The site addressed here, on a death-on-curing family toxin from Phytoactinopolyspora, mixes hydrophobic side chains with charged groups, amides and exposed backbone. A binder, here a 65-residue helical minibinder, must cover the nonpolar surface without leaving polar groups buried and unpaired. All structures and effects on binding described below are computed, not measured.

Target sequence: MAINRRFTGLAVRDVGLLASALGRPQASAFGQDAYPDLWSKAAALVHSVIRNHPFMEANKRTATVLALNLLRMNGTDVGNVDTEAMLSIAVAVANSDIDVDKVAVALRVAVERIEPFDPRRLC

Starting binder: SDEEDFINLSAYRTALLVSKDPKEVNKRFLKLFPKFKDGNFPKFKEGMSKEEFLKGFREFLKKFQ

Predicted structure:
């Protein structure tokens, strides 16, 4: 008998992969923080949620919301975020070999709007 | 909705574990999402280890599988 998930508009495909992705921002290597600043932590979260694919669907959108709320709870104003830039970043993570360092730079540009976003730099 | 609550609580968990100021994270979370003031979620409490918090939160995540 299949278990009915009445309230699962957001269905988790794999709890272990989700827990791993949510823990990525606190990762350490050789006794040091692997993602030492807030932007690299937010980037690691986006990258890991998209690459681990822990939800049945909407992994890109969910990764974006998780990262923006991580930033908000740590004191960043995200009220002026470039939403088209956020989409471009999520697509690049899903479809290319972009690393966390490049994602962090792109997220900061999209959120702080310190310069015009250039999707060509995601390649 | 349950989906929004799950996403917001998942972000809260991550923010707590990476923050240098978890009391400020709690304050911001409850300001952003006042529905959680009554403690309907796994809270990080003073004196709780990160391992104890993660164990409770992993059980919470299972209800969405």
């Amino acid at each position: 008998m299949a278990i009915n998930r009445r309230f699962t508009g957001l269905a988790v495909r794999d709890v272990g992969l989700l827990a791993s992705a949510l823990g990525r921002p606190q990762a350490s290597a050789f006794g040091q923080d692997a993602y030492p600043d807030l932007w690299s932590k937010a980037a690691a979260l986006v990258h890991s949620v998209i690459r681990n694919h822990p939800f049945m669907e909407a992994n890109k959108r969910t990764a974006t919301v998780l990262a923006l709320n991580l930033l908000r709870m740590n004191g960043t104003d995200v009220g002026n975020v470039d939403t088209e830039a956020m989409l471009s970043i999520a697509v690049a993570v899903a479809n290319s070999d972009i690393d966390v360092d490049k994602v962090a730079v792109a997220l900061r540009v999209a959120v702080e709007r310190i310069e015009p976003f250039d999707p060509r730099r995601l390649c | 909705s349950d989906e929004e609550d799950f996403i917001n609580l998942s972000a809260y968990r991550t923010a707590l574990l990476v923050s240098k100021d978890p009391k400020e994270v709690n304050k911001r979370f409850l300001k952003l999402f006042p529905k959680f003031k009554d403690g309907n979620f796994p809270k990080f409490k003073e004196g709780m280890s990160k391992e104890e918090f993660l164990k409770g939160f992993r059980e919470f995540l299972k209800k969405f599988q």

Each round mutates the parent, the best design up to that point. Mutations always refer to the binder.

## Round 1: A11L+A15K

Both alanines lie in helix 1, Ala11 against target Leu66 and Asn69, and Ala15 against target Met73. Predicted binding of the variant is far weaker than that of the parent, which is retained. No reliable complex emerges. Either larger side chain could crowd the interface, and lysine also brings charge to a nonpolar contact.

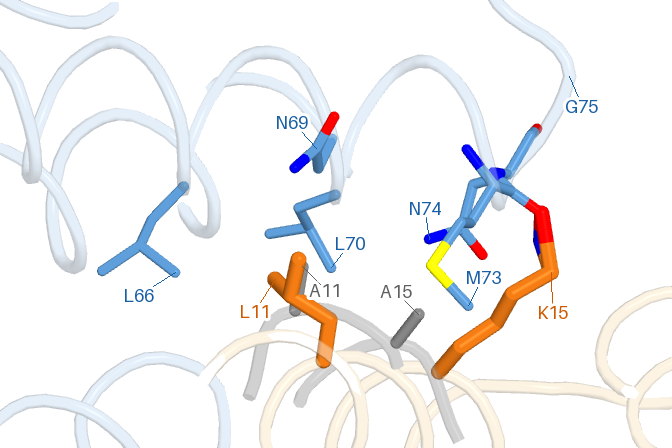
A11L+A15K near target Leu66, Asn69 and Met73, with old side chains gray, new ones orange and target residues blue. The close-ups each come from a single predicted structure, whose polar contacts are dashed; a bond that most other predictions lack is treated as absent in the text.

## Round 2: E3W+R28Q

Glu3 contacts target Gly9 and Leu10, hydrogen-bonding to the Leu10 backbone. Arg28, in helix 2, lies against target Met73 and Gly75 and hydrogen-bonds to the Met73 backbone. On this prediction, the pair would weaken binding, and it is dropped. The variant's placement is uncertain; loss of either backbone bond could contribute.

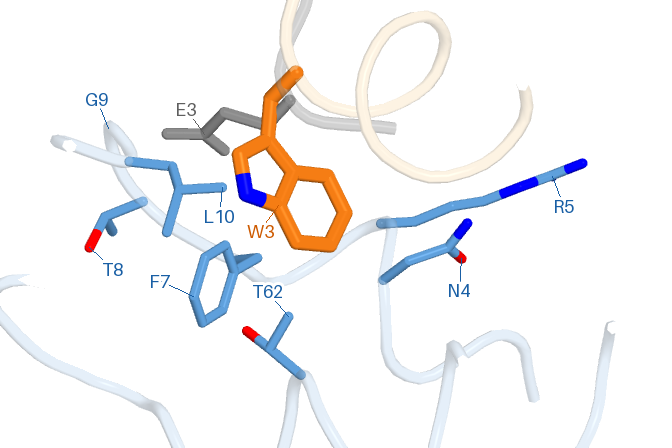
E3W beside target Gly9 and Leu10.

## Round 3: T14V+L54E

Thr14 hydrogen-bonds to the target Leu22 backbone and contacts target Pro25 and Leu70, while Leu54, in helix 3, grazes target Gln26. This variant is predicted to hold the target more tightly than the parent and replaces it. Val14 rests against target Leu22 and Leu70, and Glu54 has no persistent partner. A methyl may suit these leucines better than a hydroxyl, although the two mutations are not separated.

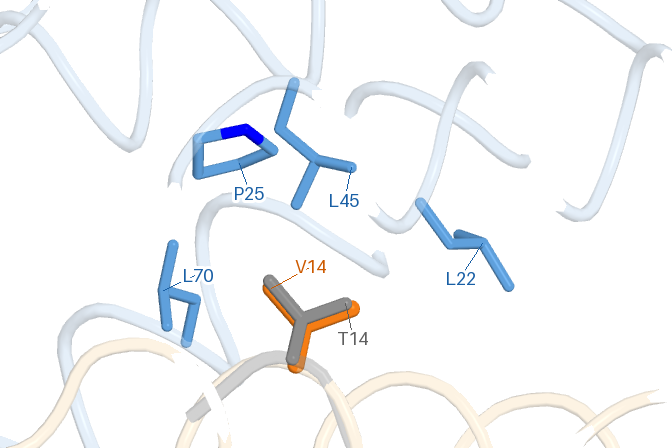
T14V among target Leu22, Pro25, Leu45 and Leu70.

## Round 4: Y12D+V25I

Tyr12 lies against target Met73, and Val25, in helix 2, brushes target Met73 and Asn74. Grafting both mutations onto the parent greatly loosens its predicted grip, so neither is kept. The complex cannot be modelled with confidence. Exchanging an aromatic ring for a carboxylate beside methionine is a plausible cause, though the larger Ile25 may also interfere.

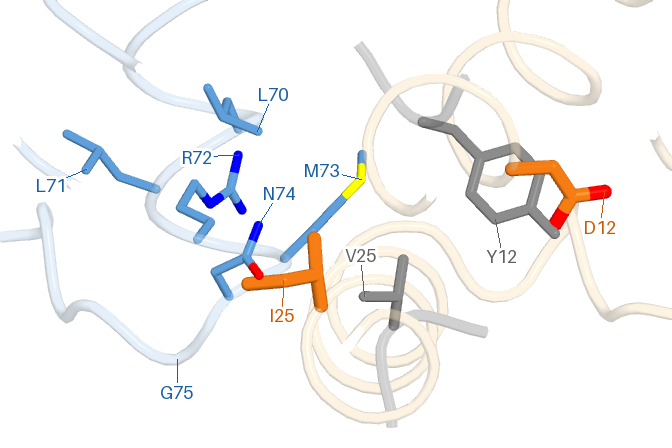
Y12D+V25I laid onto the parent's pose, near target Met73 and Asn74.

## Round 5: R28Q+L32V

Arg28 bonds to the target Met73 backbone, and Leu32 contacts target Arg72. Of parent and variant, the better predicted binder is by far the parent, which stays. Val32 still reaches target Arg72. Gln28 still touches target Met73 but loses the hydrogen bond and the target Gly75 contact, suggesting that arginine's reach matters, although L32V may share the cost.

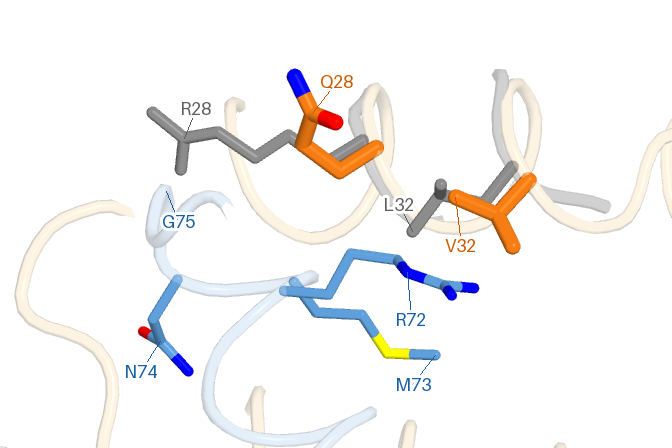
R28Q+L32V beside target Arg72, Met73 and Gly75.

## Round 6: G56E

Gly56, in helix 3, has no lasting contact with the target. The variant's computed binding is on par with the parent's, and glycine is kept. Glu56 finds no partner either, consistent with a position outside the interface.

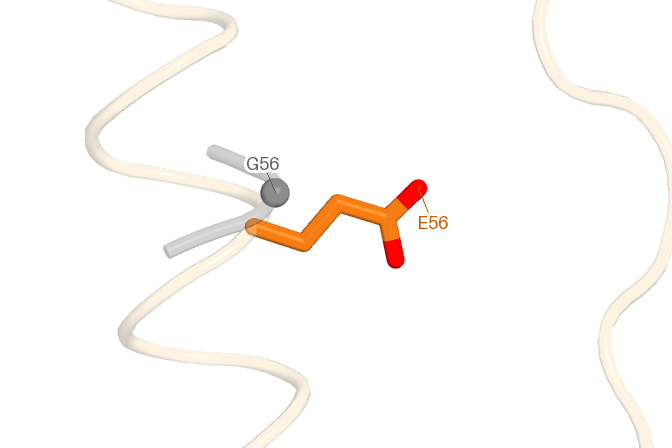
G56E, with no target residue close enough to draw.

## Round 7: V14T+V18D

Val14 contacts target Leu22 and Leu70, and Val18 contacts target Pro25 and Lys41. The prediction is that these mutations would make binding much weaker, so both valines stay. The binder shifts, with Thr14 against target Pro25 and Leu70. Asp18 forms a salt bridge with target Lys41 but leaves Pro25. The ion pair apparently fails to repay the cost of making both positions polar.

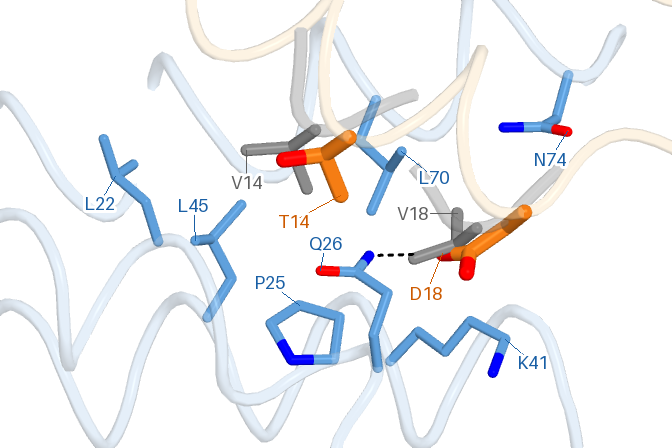
V14T+V18D among target Leu22, Pro25, Lys41 and Leu70.

## Round 8: L16V

Leu16 belongs to helix 1 but does not engage the target. The variant's expected binding is much tighter than the parent's, and it becomes the new parent. Val16 makes no steady contact either, but binder Ile7 now reaches target Phe55, and binder Val25 settles against target Met73. The effect seems indirect, perhaps through altered packing within the binder.

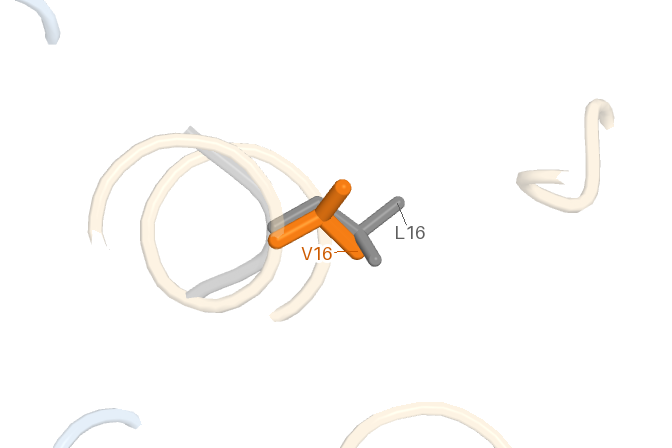
L16V, with no target residue in drawing range.

## Round 9: R28I

Arg28 spans target Met73 and Gly75 and bonds to the Met73 backbone. Introducing isoleucine sharply loosens the modelled grip, and arginine is retained. No dependable pose is found. This single mutation isolates position 28: with the glutamine variants, it suggests a need for a long hydrogen-bond donor at the end of the target helix.

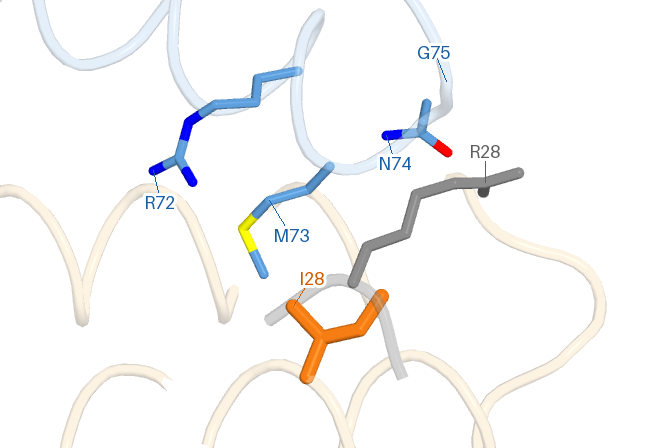
R28I beside target Met73 and Gly75.

## Round 10: A15L

Ala15 faces target Met73. Between the two designs, the parent is expected to bind far better, and it stays. The variant has no well-defined placement. Since leucine is hydrophobic and favors helices, size is the likely problem, which would also fit Lys15 in round 1.

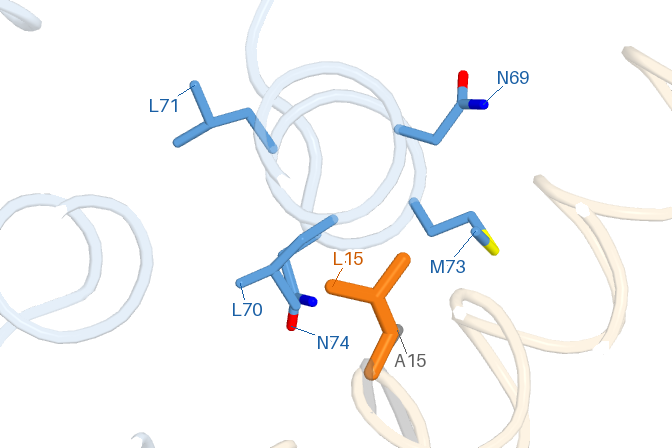
A15L laid onto the parent's pose, near target Leu70, Met73 and Asn74.

## Round 11: E4R+L17F

Glu4 has no steady partner, and Leu17 contacts target Gln26. Predicted binding matches that of the parent, which is kept. Arg4 grazes target Phe7, while Phe17 meets target Gly23 and Gln26, with a backbone hydrogen bond to the latter. Gains may be offset elsewhere, as binder Ile7 leaves target Phe55 and binder Val14 leaves target Pro25.

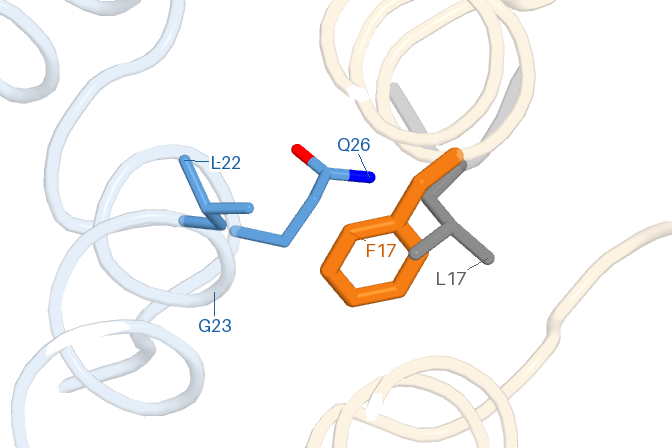
L17F beside target Leu22, Gly23 and Gln26.

## Round 12: E3T+E4A

In this parent, Glu3 runs along target Thr8, Gly9 and Leu10, bonding to the backbone of the last two; Glu4 remains free. On this prediction, the mutations would make essentially no difference to binding, and they are not adopted. Thr3 keeps only the target Leu10 contact, and Ala4 has none. The hydrogen bonds of Glu3 thus appear dispensable, perhaps because water competes at this edge.

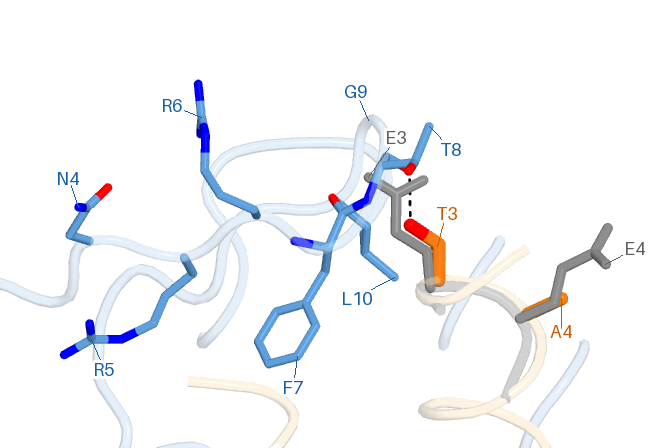
E3T+E4A beside target Thr8, Gly9 and Leu10.

## Round 13: R13G+K23L

Arg13 now only skims target Leu22, and Lys23, in helix 2, has no regular target contact. The variant's predicted binding is tighter than the parent's, and it is carried forward. Neither new residue engages the target. However, binder Phe57 and Leu61 gain contacts with target Leu22 and Ala19, respectively, and binder Val18 with target Gln26. Removing arginine may let helix 3 approach, but K23L could also contribute.

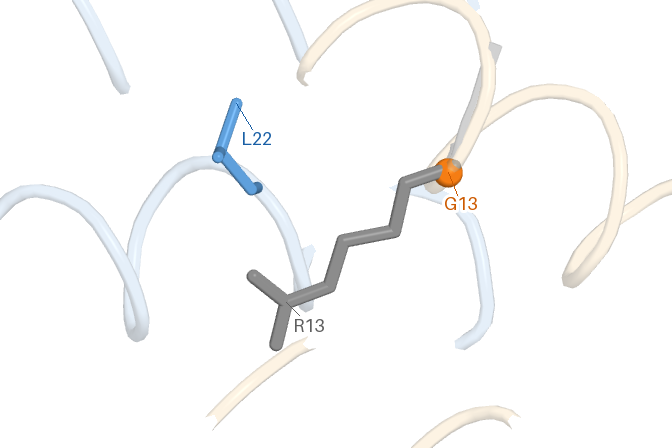
R13G near target Leu22.

## Round 14: S19A+E54K

Ser19, in the loop after helix 1, hydrogen-bonds to target Asn74, and Glu54 now does so to target Gln26. Adding these mutations leaves the predicted grip about the same, and the parent stands. Ala19 and Lys54 only brush those partners, suggesting that the two bonds add little.

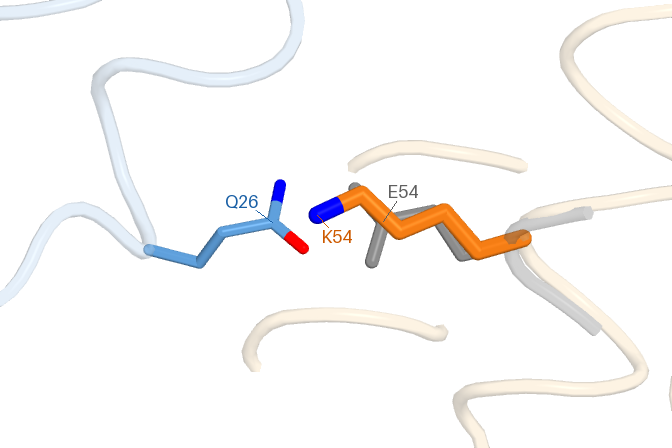
E54K near target Gln26.

## Round 15: E3Q+V18Q

Glu3 contacts target Gly9 and Leu10, and Val18 contacts target Pro25, Gln26 and Lys41. Of the two designs, the better predicted binder is the parent, which remains. Gln3 keeps target Leu10 and bonds to the target Thr8 backbone. Gln18 touches target Lys41 and Leu70 and bonds to target Asn74, but leaves Pro25 and Gln26. Because position 3 tolerates threonine, a polar residue at 18 is the likelier liability, echoing round 7.

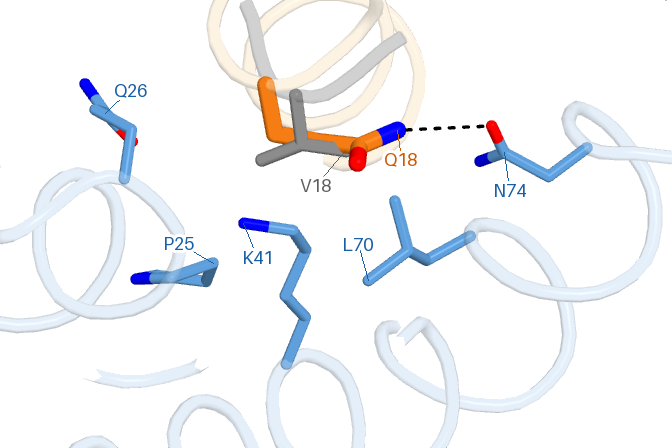
V18Q among target Pro25, Gln26, Lys41, Leu70 and Asn74.

## Round 16: E54Q+L61V

Glu54 bonds to target Gln26, and Leu61 contacts target Ala19 and Leu22. The variant's modelled binding is comparable to the parent's, and it is not adopted. Gln54 only grazes target Gln26, while Val61 keeps both partners and adds target Leu18. Either aliphatic side chain seems adequate here.

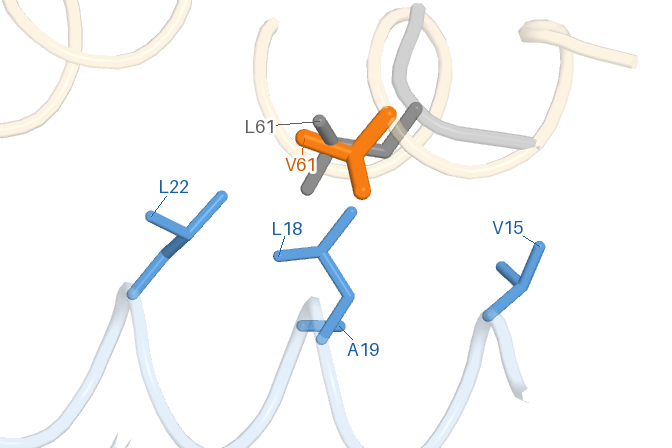
L61V beside target Val15, Leu18, Ala19 and Leu22.

## The resulting design

The best design comes from round 13 and carries R13G+T14V+L16V+K23L+L54E. Its interface is confidently modelled, and its predicted binding is far stronger than that of the starting binder.

Final binder: SDEEDFINLSAYGVAVLVSKDPLEVNKRFLKLFPKFKDGNFPKFKEGMSKEEFEKGFREFLKKFQ

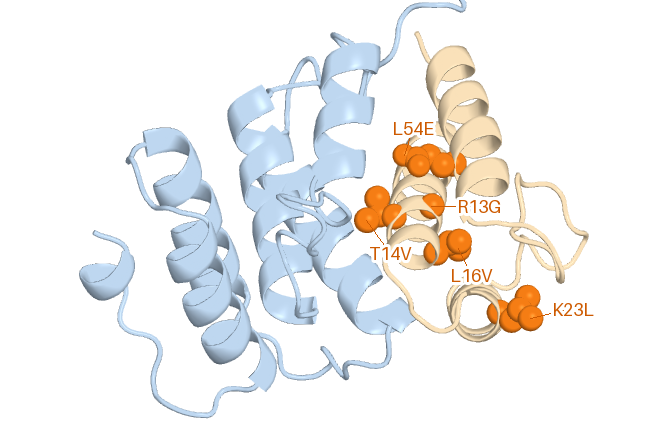
The final complex, target pale blue and binder pale orange, with side chains that differ from the start as orange spheres.

## What the predictions favor

Helix 1 carries most of the interface. Binder Phe6 and Ile7, never varied, cover nonpolar surface around target Phe55. The predictions favor a small residue at 15, possibly also at 11, and valines at 14 and 18 facing target Leu22, Pro25 and Leu70. Target Met73 is enclosed by binder Tyr12, Ala15, Val25 and Phe29, with Arg28 bonding to its backbone. Helix 3 adds hydrophobic contact through Phe57 and an aliphatic residue at 61.

The predictions disfavor bulk at 15 and replacement of Arg28. Paired mutations also argue against aspartate at 12 and polar residues at 18, even when the latter gain a salt bridge or hydrogen bond. Positions 4, 17, 19, 54 and 56 tolerate the changes tried, whereas valine is favored over leucine at 16 despite making no direct contact.